# Design review of an antibody Fv against a bacterial Holliday junction resolvase

This site on a bacterial Holliday junction resolvase mixes charged and nonpolar chemistry in a small space. Arginines and glutamates project from a helix and a nearby strand, while the loop between them offers a phenylalanine and exposed backbone. A binder has to accommodate both kinds of surface without leaving polar groups buried and unpaired. All structures and effects described here come from computer prediction, not from measurement.

Target sequence: MVNGKQKGSAGERELAGKLREHGFTARRSQQFCGAAGDSDVLCTELAEYHIECKRVEKLNVDNAMDQSLRDCKDKTPIVCHRRNHKPWLVTMYLEDWLKLVKNER

Starting Fv: VH: EVQLVESGGGLVQPGGSLRLSCAASGFAVYNYAMHWVRQAPGKGLEWVAAISVRFGLIYYADSVKGRFTISADTSKNTAYLQMNSLRAEDTAVYYCSRIVEGENGGVWGQGTLVTVSS VL: DIQMTQSPSSLSASVGDRVTITCRASQDVYDAVAWYQQKPGKAPKLLIYSADTLDSGVPSRFSGSRSGTDFTLTISSLQPEDFATYYCQQLVSYPYTFGQGTKVEIK

Predicted starting complex, target first:
């Protein structure tokens, strides 16, 4: 059985690489800094977002969003998630998405 | 089938200007960060600049800030490097690259030589 | 800027030798390190990304590892086609700096 901690960190590396592919400045969060609530992936250009990363085949979206909300402090909580052989998806609260759409005018 | 082809290199005097082109095929430049990397004769690789058109991101190495401008024309699927106030130390082979980790690997062009000499 | 200090600058080796090249980052770059191979007159070729993951089609004799800010590229049994110059690159923050390169020459 693959180490669950190793699989989680592999997903975070994968997401960070995907963001870099698009030109963003991204990395995995420091696991040993001791600060609870840091994003799983840090992205300088997306500093207003708290990013939870889930690389799982069966995602409980509500539980993942609840975790992101608990940890986000004053940032906007999102979950970036992916299953094998599927594209990355982002889940966010409707109100946060509506704010983005309104501002894009 | 992903390909990058650089052009526009040549001989130029110090203080002169050149514009390099990086024509892309097999993918849309709009969707990827495009990078310029140079290599002086007999020397190592030096990252120069990056652009993401889709996300409005532009970055430069300190050695070229204020003199070089990276841009792209998505209708021509081509990235550019406008090089002004050229110096002898800018002499290098210039590569464009889609620095991509994972399944598609890194994609690099063949390079174009810029020589800055009296 | 993050400096990537690569060593040795050159080495001579025979076919079949185990070759180790190191790269030290001036600050934490986590696992955001790539390794490239470059042959004369050619563009660099990606070998390893995320410090330890082989790119598609790269022979298994290549491996990468990380210990803190120290990164290692290993060729377990050098082949004739492996005589080239190798570069590390950090991808944690712009500018995405390269190491100075390590030239691997035939003995």
């Amino acid at each position: 059985m693959v180490n669950g901690k190793q699989k989680g960190s592999a997903g975070e590396r994968e997401l960070a690489g995907k963001l870099r592919e698009h030109g963003f400045t991204a990395r995995r969060s420091q696991q040993f800094c001791g600060a609870a609530g840091d994003s799983d992936v840090l992205c300088t250009e997306l500093a207003e977002y708290h990013i939870e990363c889930k690389r799982v085949e069966k995602l409980n979206v509500d539980n993942a969003m609840d975790q992101s909300l608990r940890d986000c402090k004053d940032k906007t909580p999102i979950v970036c998630h992916r299953r094998n052989h599927k594209p990355w998806l982002v889940t966010m609260y409707l109100e946060d998405w509506l704010k983005l759409v309104k501002n894009e005018r | 089938e992903v390909q990058l082809v650089e052009s526009g290199g040549g001989l130029v005097q110090p203080g002169g200007s050149l514009r390099l082109s990086c024509a892309a095929s097999g993918f849309a430049v709009y969707n990827y960060a495009m990078h310029w990397v140079r290599q002086a004769p007999g020397k190592g690789l030096e990252w120069v600049a990056a652009i993401s058109v889709r996300f409005g991101l532009i970055y430069y190495a300190d050695s070229v800030k204020g003199r070089f401008t990276i841009s792209a024309d998505t209708s021509k699927n081509t990235a550019y490097l406008q090089m002004n106030s050229l110096r002898a130390e800018d002499t290098a082979v210039y590569y464009c690259s889609r620095i991509v980790e994972g399944e598609n690997g890194g994609v690099w062009g063949q390079g174009t030589l810029v020589t800055v000499s009296s | 800027d993050i400096q990537m200090t690569q060593s040795p600058s050159s080495l001579s080796a025979s076919v079949g030798d185990r070759v180790t090249i190191t790269c030290r980052a001036s600050q934490d770059v986590y696992d955001a390190v790539a390794w490239y191979q470059q042959k004369p007159g050619k563009a660099p070729k990606l070998l390893i990304y995320s410090a330890d993951t082989l790119d598609s089609g790269v022979p298994s004799r290549f491996s990468g590892s990380r210990s803190g800010t120290d990164f290692t590229l290993t060729i377990s049994s050098l082949q004739p086609e492996d005589f080239a110059t190798y570069y590390c690159q950090q991808l944690v923050s712009y500018p995405y700096t390269f190491g100075q390169g390590t030239k691997v020459e035939i003995k």

Numbering runs sequentially along each chain and follows no antibody scheme. At the start, the heavy chain lies over target residues R20 to F24 and reaches E45, while the light chain mainly faces target R13, R20, R27 and R28. Each mutant is built on the best design so far and compared with it.

1. Heavy-chain L57F enlarges a CDR-H2 leucine that rests against target G23 and F24. Should it be adopted, the target is predicted to be held about equally tightly. The ring extends the packing to target E45, but light-chain Y94 loses its hydrogen bond to the target G23 backbone. Gains and losses may cancel, and the leucine stays.

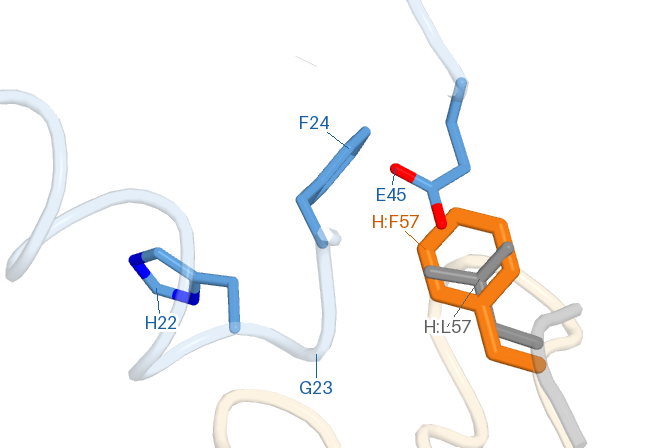
Heavy-chain L57F beside target G23, F24 and E45, with the old side chain gray, the new one orange and target residues blue. In every panel, a dashed line is a polar contact in that particular model; the description keeps to bonds found in a majority of the models.

2. Heavy-chain Y59F removes a CDR-H2 hydroxyl bonded to target E45, while heavy-chain V100P replaces a CDR-H3 valine lying against target E21. With both changes, predicted affinity falls sharply. The mutant cannot be placed reliably on the target and is dropped. Proline may distort the loop, but neither change can be blamed individually.

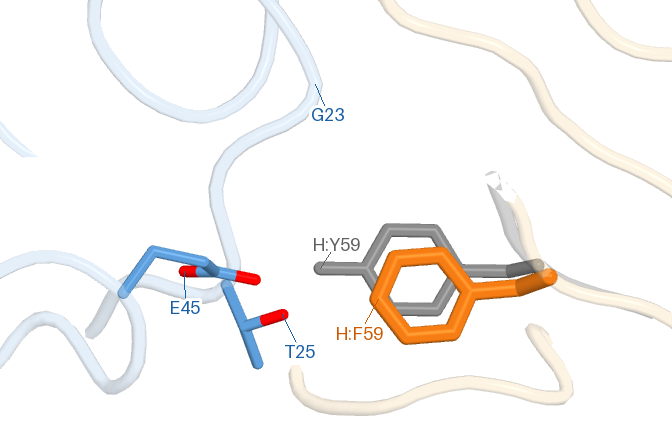
Heavy-chain Y59F, laid onto the earlier design's pose, near target G23, T25 and E45.

3. Heavy-chain A28T adds a hydroxyl at a CDR-H1 position with no lasting target contact. Against the target, this form is expected to perform on a par with the best design so far. Threonine also finds no partner, which probably explains the indifference, and alanine remains.

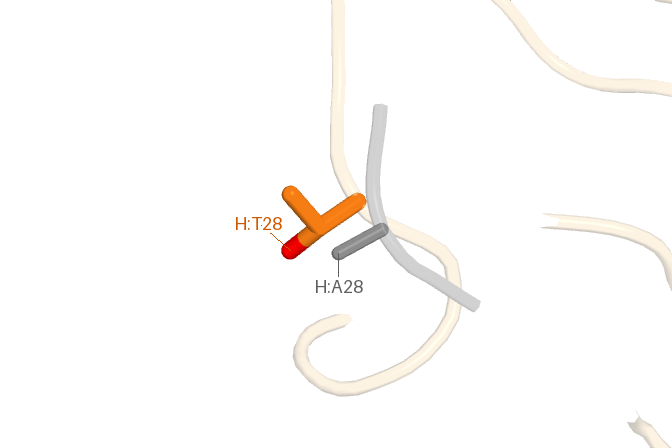
Heavy-chain A28T, with no target residue close enough to draw.

4. Light-chain Y96W replaces a CDR-L3 tyrosine that only grazes target R20, F24 and T25. The predicted effect on binding is negligible. Tryptophan does settle against R20, so there seems to be room for it, but the added contact brings no evident benefit and the change is not kept.

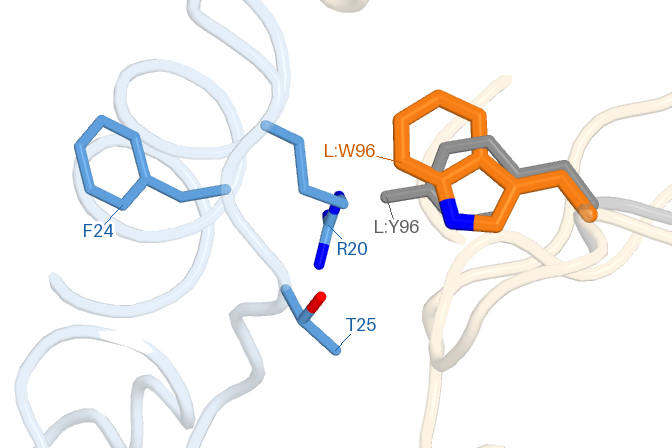
Light-chain Y96W near target R20, F24 and T25.

5. Heavy-chain Y59S shortens the residue bonded to target E45, and light-chain D28S removes a CDR-L1 carboxylate that brushes target Q30. For this mutant, computed affinity declines. Neither serine keeps a steady hold on the target. The cost could lie in the missing ring, the missing negative charge near target arginines, or both. The pair is discarded.

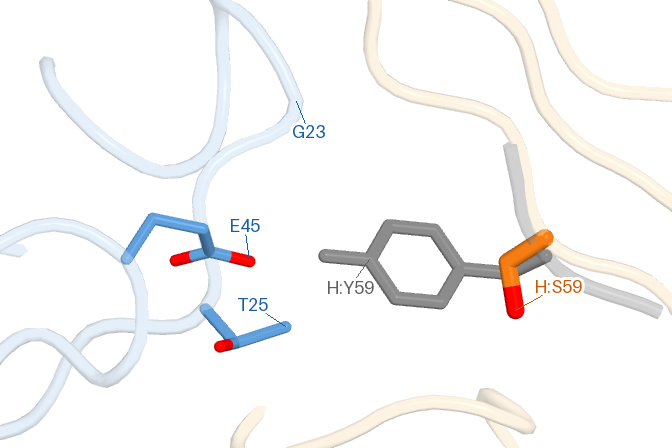
Heavy-chain Y59S near target G23, T25 and E45.

6. Heavy-chain Y59H puts a smaller polar ring in place of the same tyrosine and its bond to target E45. Should it be adopted, the modelled grip on the target is about the same. Histidine makes no steady contact, while the backbone of light-chain S50 gains a hydrogen bond to target R13. The E45 bond therefore looks dispensable, although tyrosine is retained.

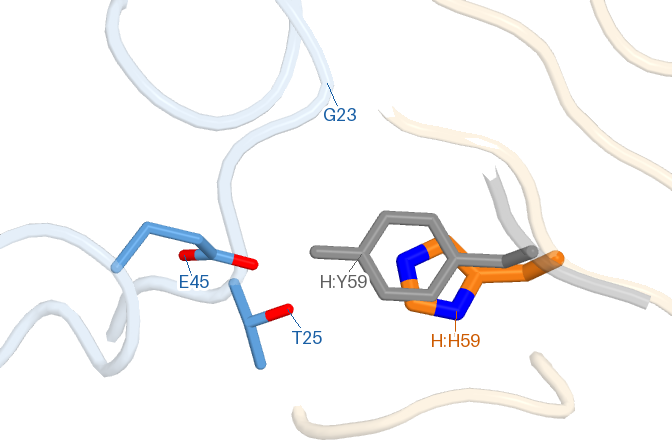
Heavy-chain Y59H near target G23, T25 and E45.

7. Light-chain Y94S trims a CDR-L3 tyrosine that hydrogen-bonds to the target G23 backbone. With serine there, predicted affinity falls steeply. No dependable binding arrangement emerges, and the change is rejected. Mutant 1 loses the same bond without a net penalty, so the tyrosine's bulk may matter more, perhaps by supporting neighboring loops.

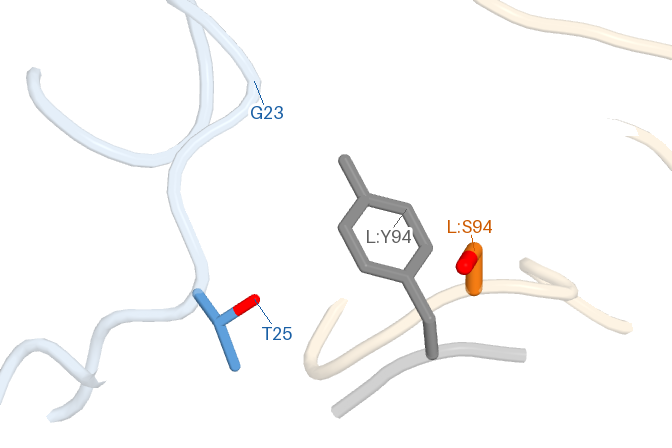
Light-chain Y94S near target G23 and T25.

8. Heavy-chain L57Y places a hydroxyl-bearing ring where leucine meets target G23 and F24. This form is predicted to bind less well than the best design so far. Its position on the target is uncertain, and it is set aside. Since phenylalanine is tolerated, the hydroxyl is the likely problem, possibly through crowding or burial without a partner.

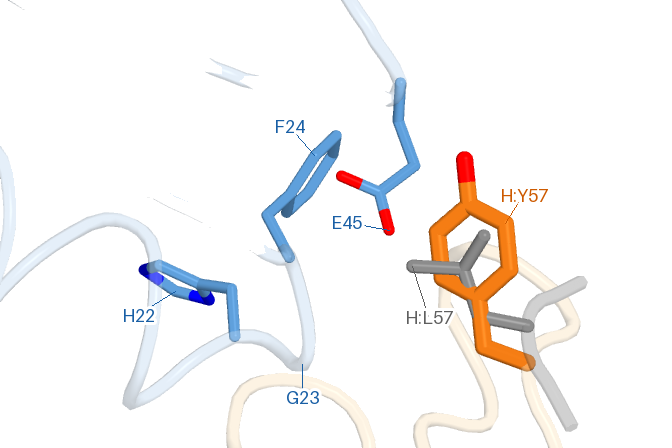
Heavy-chain L57Y near target H22, G23, F24 and E45.

9. Light-chain S50Y enlarges a CDR-L2 serine that scarcely reaches target R13. The predicted effect on binding is favorable. Tyrosine lies against R13 and hydrogen-bonds to its backbone. An aromatic face suits arginine's long, flat-ended side chain, and the combined packing and bonding plausibly explain the gain. This mutant becomes the best design so far.

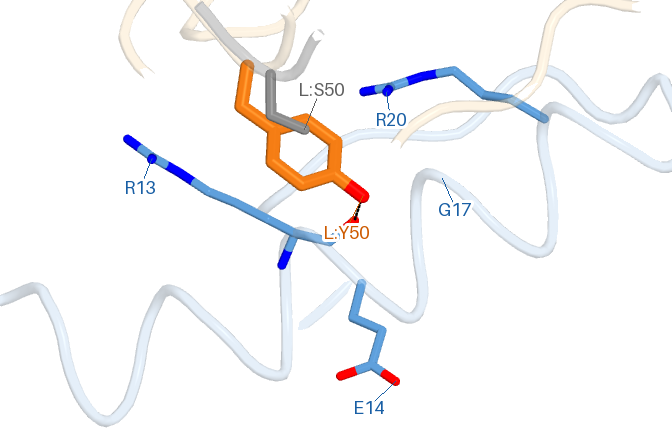
Light-chain S50Y near target R13, E14, G17 and R20.

10. Heavy-chain L57F returns at the position over target G23 and F24, together with heavy-chain G106D at a CDR-H3 glycine with no stable target contact. For this mutant, predicted affinity improves. The phenylalanine again reaches target E45, and heavy-chain Y59 replaces light-chain Y94 in bonding to the target G23 backbone. The aspartate makes no steady contact, so any contribution from it is presumably indirect. L57F alone is neutral in mutant 1, but that design lacks light-chain Y50, so the credit cannot be assigned. Both changes are carried forward.

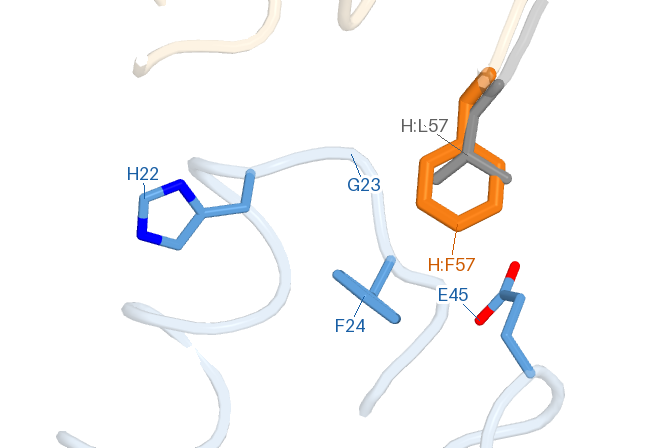
Heavy-chain L57F near target H22, G23, F24 and E45.

11. Heavy-chain N31G removes the side chain of a CDR-H1 residue whose backbone hydrogen-bonds to target H22. Should it be adopted, binding is expected to be about as tight as before. Glycine preserves the bond, suggesting that the backbone does the work here. Asparagine stays.

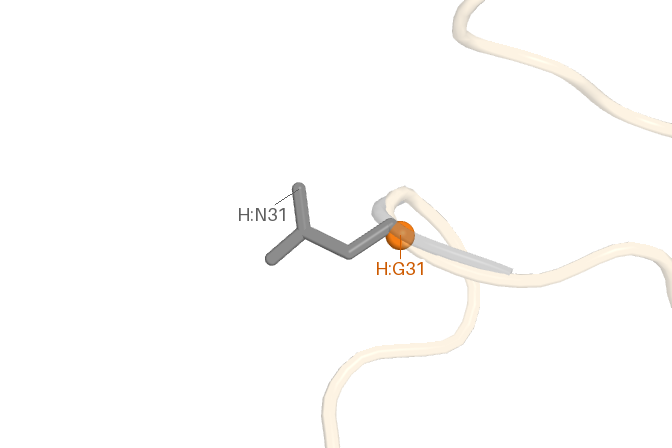
Heavy-chain N31G, with no target residue close enough to draw.

12. Heavy-chain F55M exchanges a CDR-H2 ring nestled against target H22 and F24 for a flexible chain. With methionine, computed affinity drops greatly. Both target residues are still touched, so the contacts alone do not explain the loss. A rigid, flat ring probably fits these two aromatic neighbors better, and it is retained.

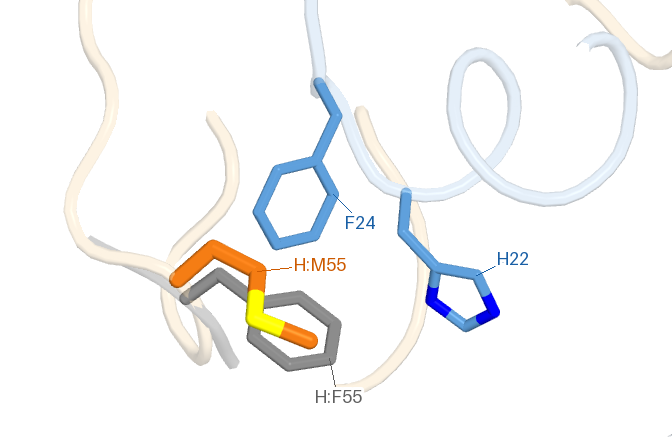
Heavy-chain F55M beside target H22 and F24.

13. Heavy-chain S52Q lengthens a CDR-H2 serine bonded to the target H22 backbone, and light-chain Y50H shrinks the ring lying against target R13 and E14. The double mutant is predicted to perform worse than the best design so far. Glutamine keeps the bond and presses on H22 and G23, while histidine packs and bonds with R13 but leaves E14. Elsewhere, heavy-chain F55 loses target H22, and hydrogen bonds from heavy-chain Y59 to target G23 and light-chain Y30 to target R27 disappear. Crowding by glutamine may shift the interface, though either change could be responsible. Neither is kept.

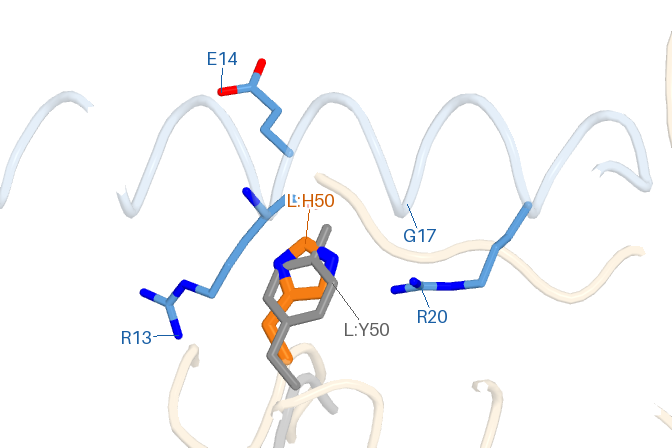
Light-chain Y50H near target R13, E14, G17 and R20.

14. Heavy-chain F55L substitutes a branched aliphatic side chain for the ring against target H22 and F24. The predicted effect is strongly unfavorable. No convincing complex is modelled, and phenylalanine stays. Together with methionine, this suggests that hydrophobicity is insufficient and that aromatic shape matters.

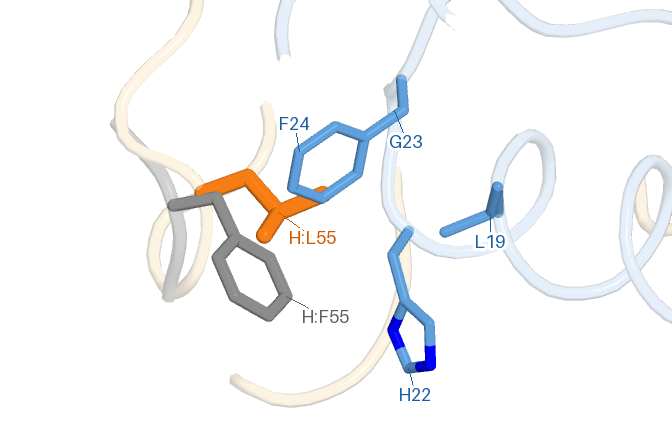
Heavy-chain F55L, laid onto the earlier design's pose, near target H22, G23 and F24.

15. Heavy-chain E101A removes a CDR-H3 glutamate that forms a salt bridge with target R20 and lies against target G17. For this mutant, predicted affinity declines severely. Alanine hardly reaches R20. New hydrogen bonds elsewhere, including heavy-chain N104 to target E21 and light-chain T53 to target R13, evidently fail to compensate. The lost charge pair is the likeliest cause, and glutamate is kept.

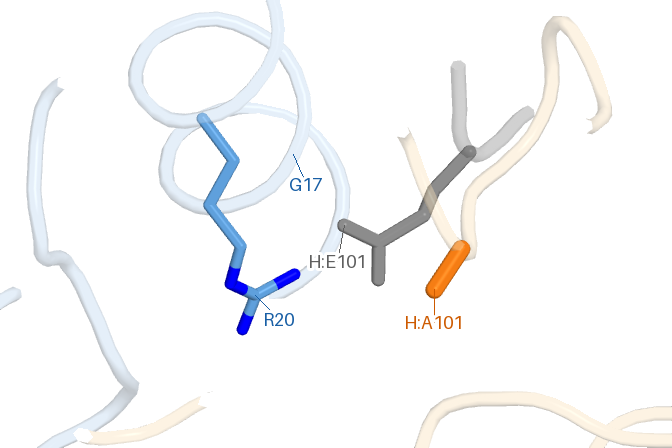
Heavy-chain E101A near target G17 and R20.

16. Light-chain Y30D puts a carboxylate in place of a CDR-L1 tyrosine that packs and hydrogen-bonds with target R27. Should it be adopted, the target is predicted to be held more tightly. Aspartate lies against target R27 and R28, forming a salt bridge with R28 and a hydrogen bond to its backbone. Light-chain D28 now also pairs with target R27 and bonds to target Q30. A short acidic residue seems to let the loop engage both arginines, and the change is carried forward.

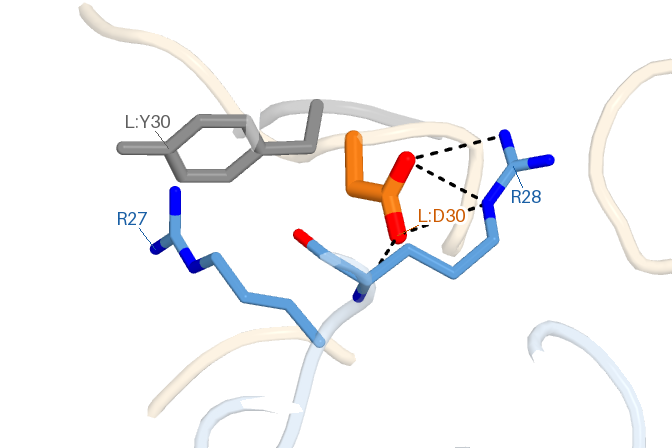
Light-chain Y30D beside target R27 and R28.

17. Heavy-chain S52L replaces the serine bonded to the target H22 backbone with a larger nonpolar residue. With leucine, expected affinity falls heavily. The binder has no well-defined placement, and the change is rejected. Leucine cannot make the side-chain hydrogen bond and probably crowds the target loop, consistent with the suspicion about glutamine.

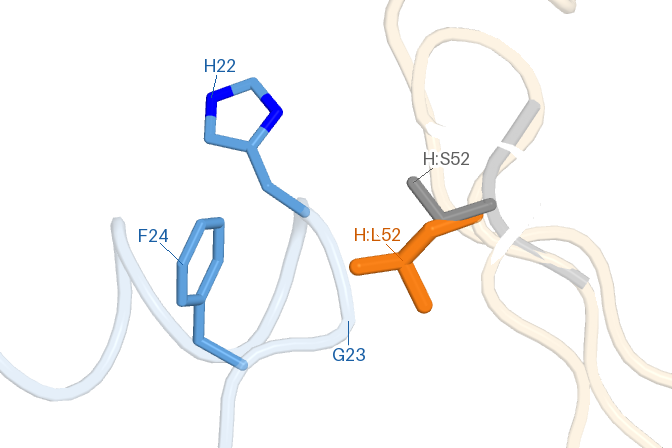
Heavy-chain S52L, laid onto the earlier design's pose, near target H22, G23 and F24.

The best design overall is mutant 16, carrying heavy-chain L57F and G106D with light-chain Y30D and S50Y. Its interface is modelled with confidence, and it is predicted to bind far better than the starting Fv.

Final Fv: VH: EVQLVESGGGLVQPGGSLRLSCAASGFAVYNYAMHWVRQAPGKGLEWVAAISVRFGFIYYADSVKGRFTISADTSKNTAYLQMNSLRAEDTAVYYCSRIVEGENGDVWGQGTLVTVSS VL: DIQMTQSPSSLSASVGDRVTITCRASQDVDDAVAWYQQKPGKAPKLLIYYADTLDSGVPSRFSGSRSGTDFTLTISSLQPEDFATYYCQQLVSYPYTFGQGTKVEIK

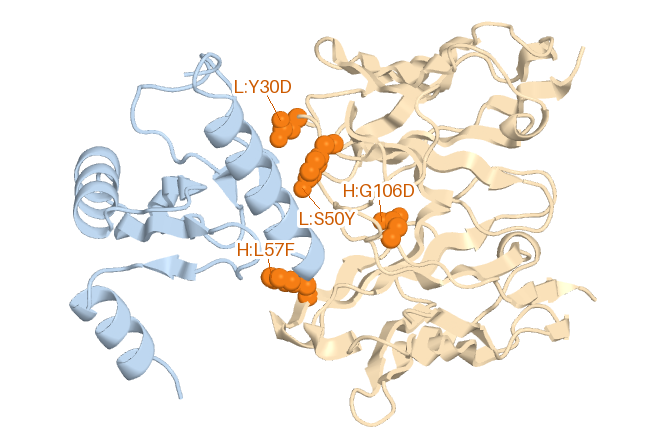
The final complex, with the target pale blue, the binder pale orange and side chains that differ from the start as orange spheres.

The predictions favor acidic side chains facing the target's arginines: heavy-chain E101 for R20, and light-chain D28, D30, D31 and D52 for R27, R28 and R13. Of these, E101 and D30 are supported by single changes. Target R13 also rewards a tyrosine at light-chain 50. Light-chain R66 sits close to target R28, a possible repulsion that remains untested.

Around target H22 to F24, the predictions favor phenylalanine at heavy-chain 55, a small hydrogen-bonding serine at heavy-chain 52, and leucine or phenylalanine at heavy-chain 57. Heavy-chain N31 and A33 hold target H22 and E21 through their backbones, and light-chain Y94 appears worth preserving even without its hydrogen bond. The changes they argue against are aliphatic replacements at heavy-chain 55, bulk at heavy-chain 52, tyrosine at heavy-chain 57, serine at light-chain 94 and removal of the charge at heavy-chain 101.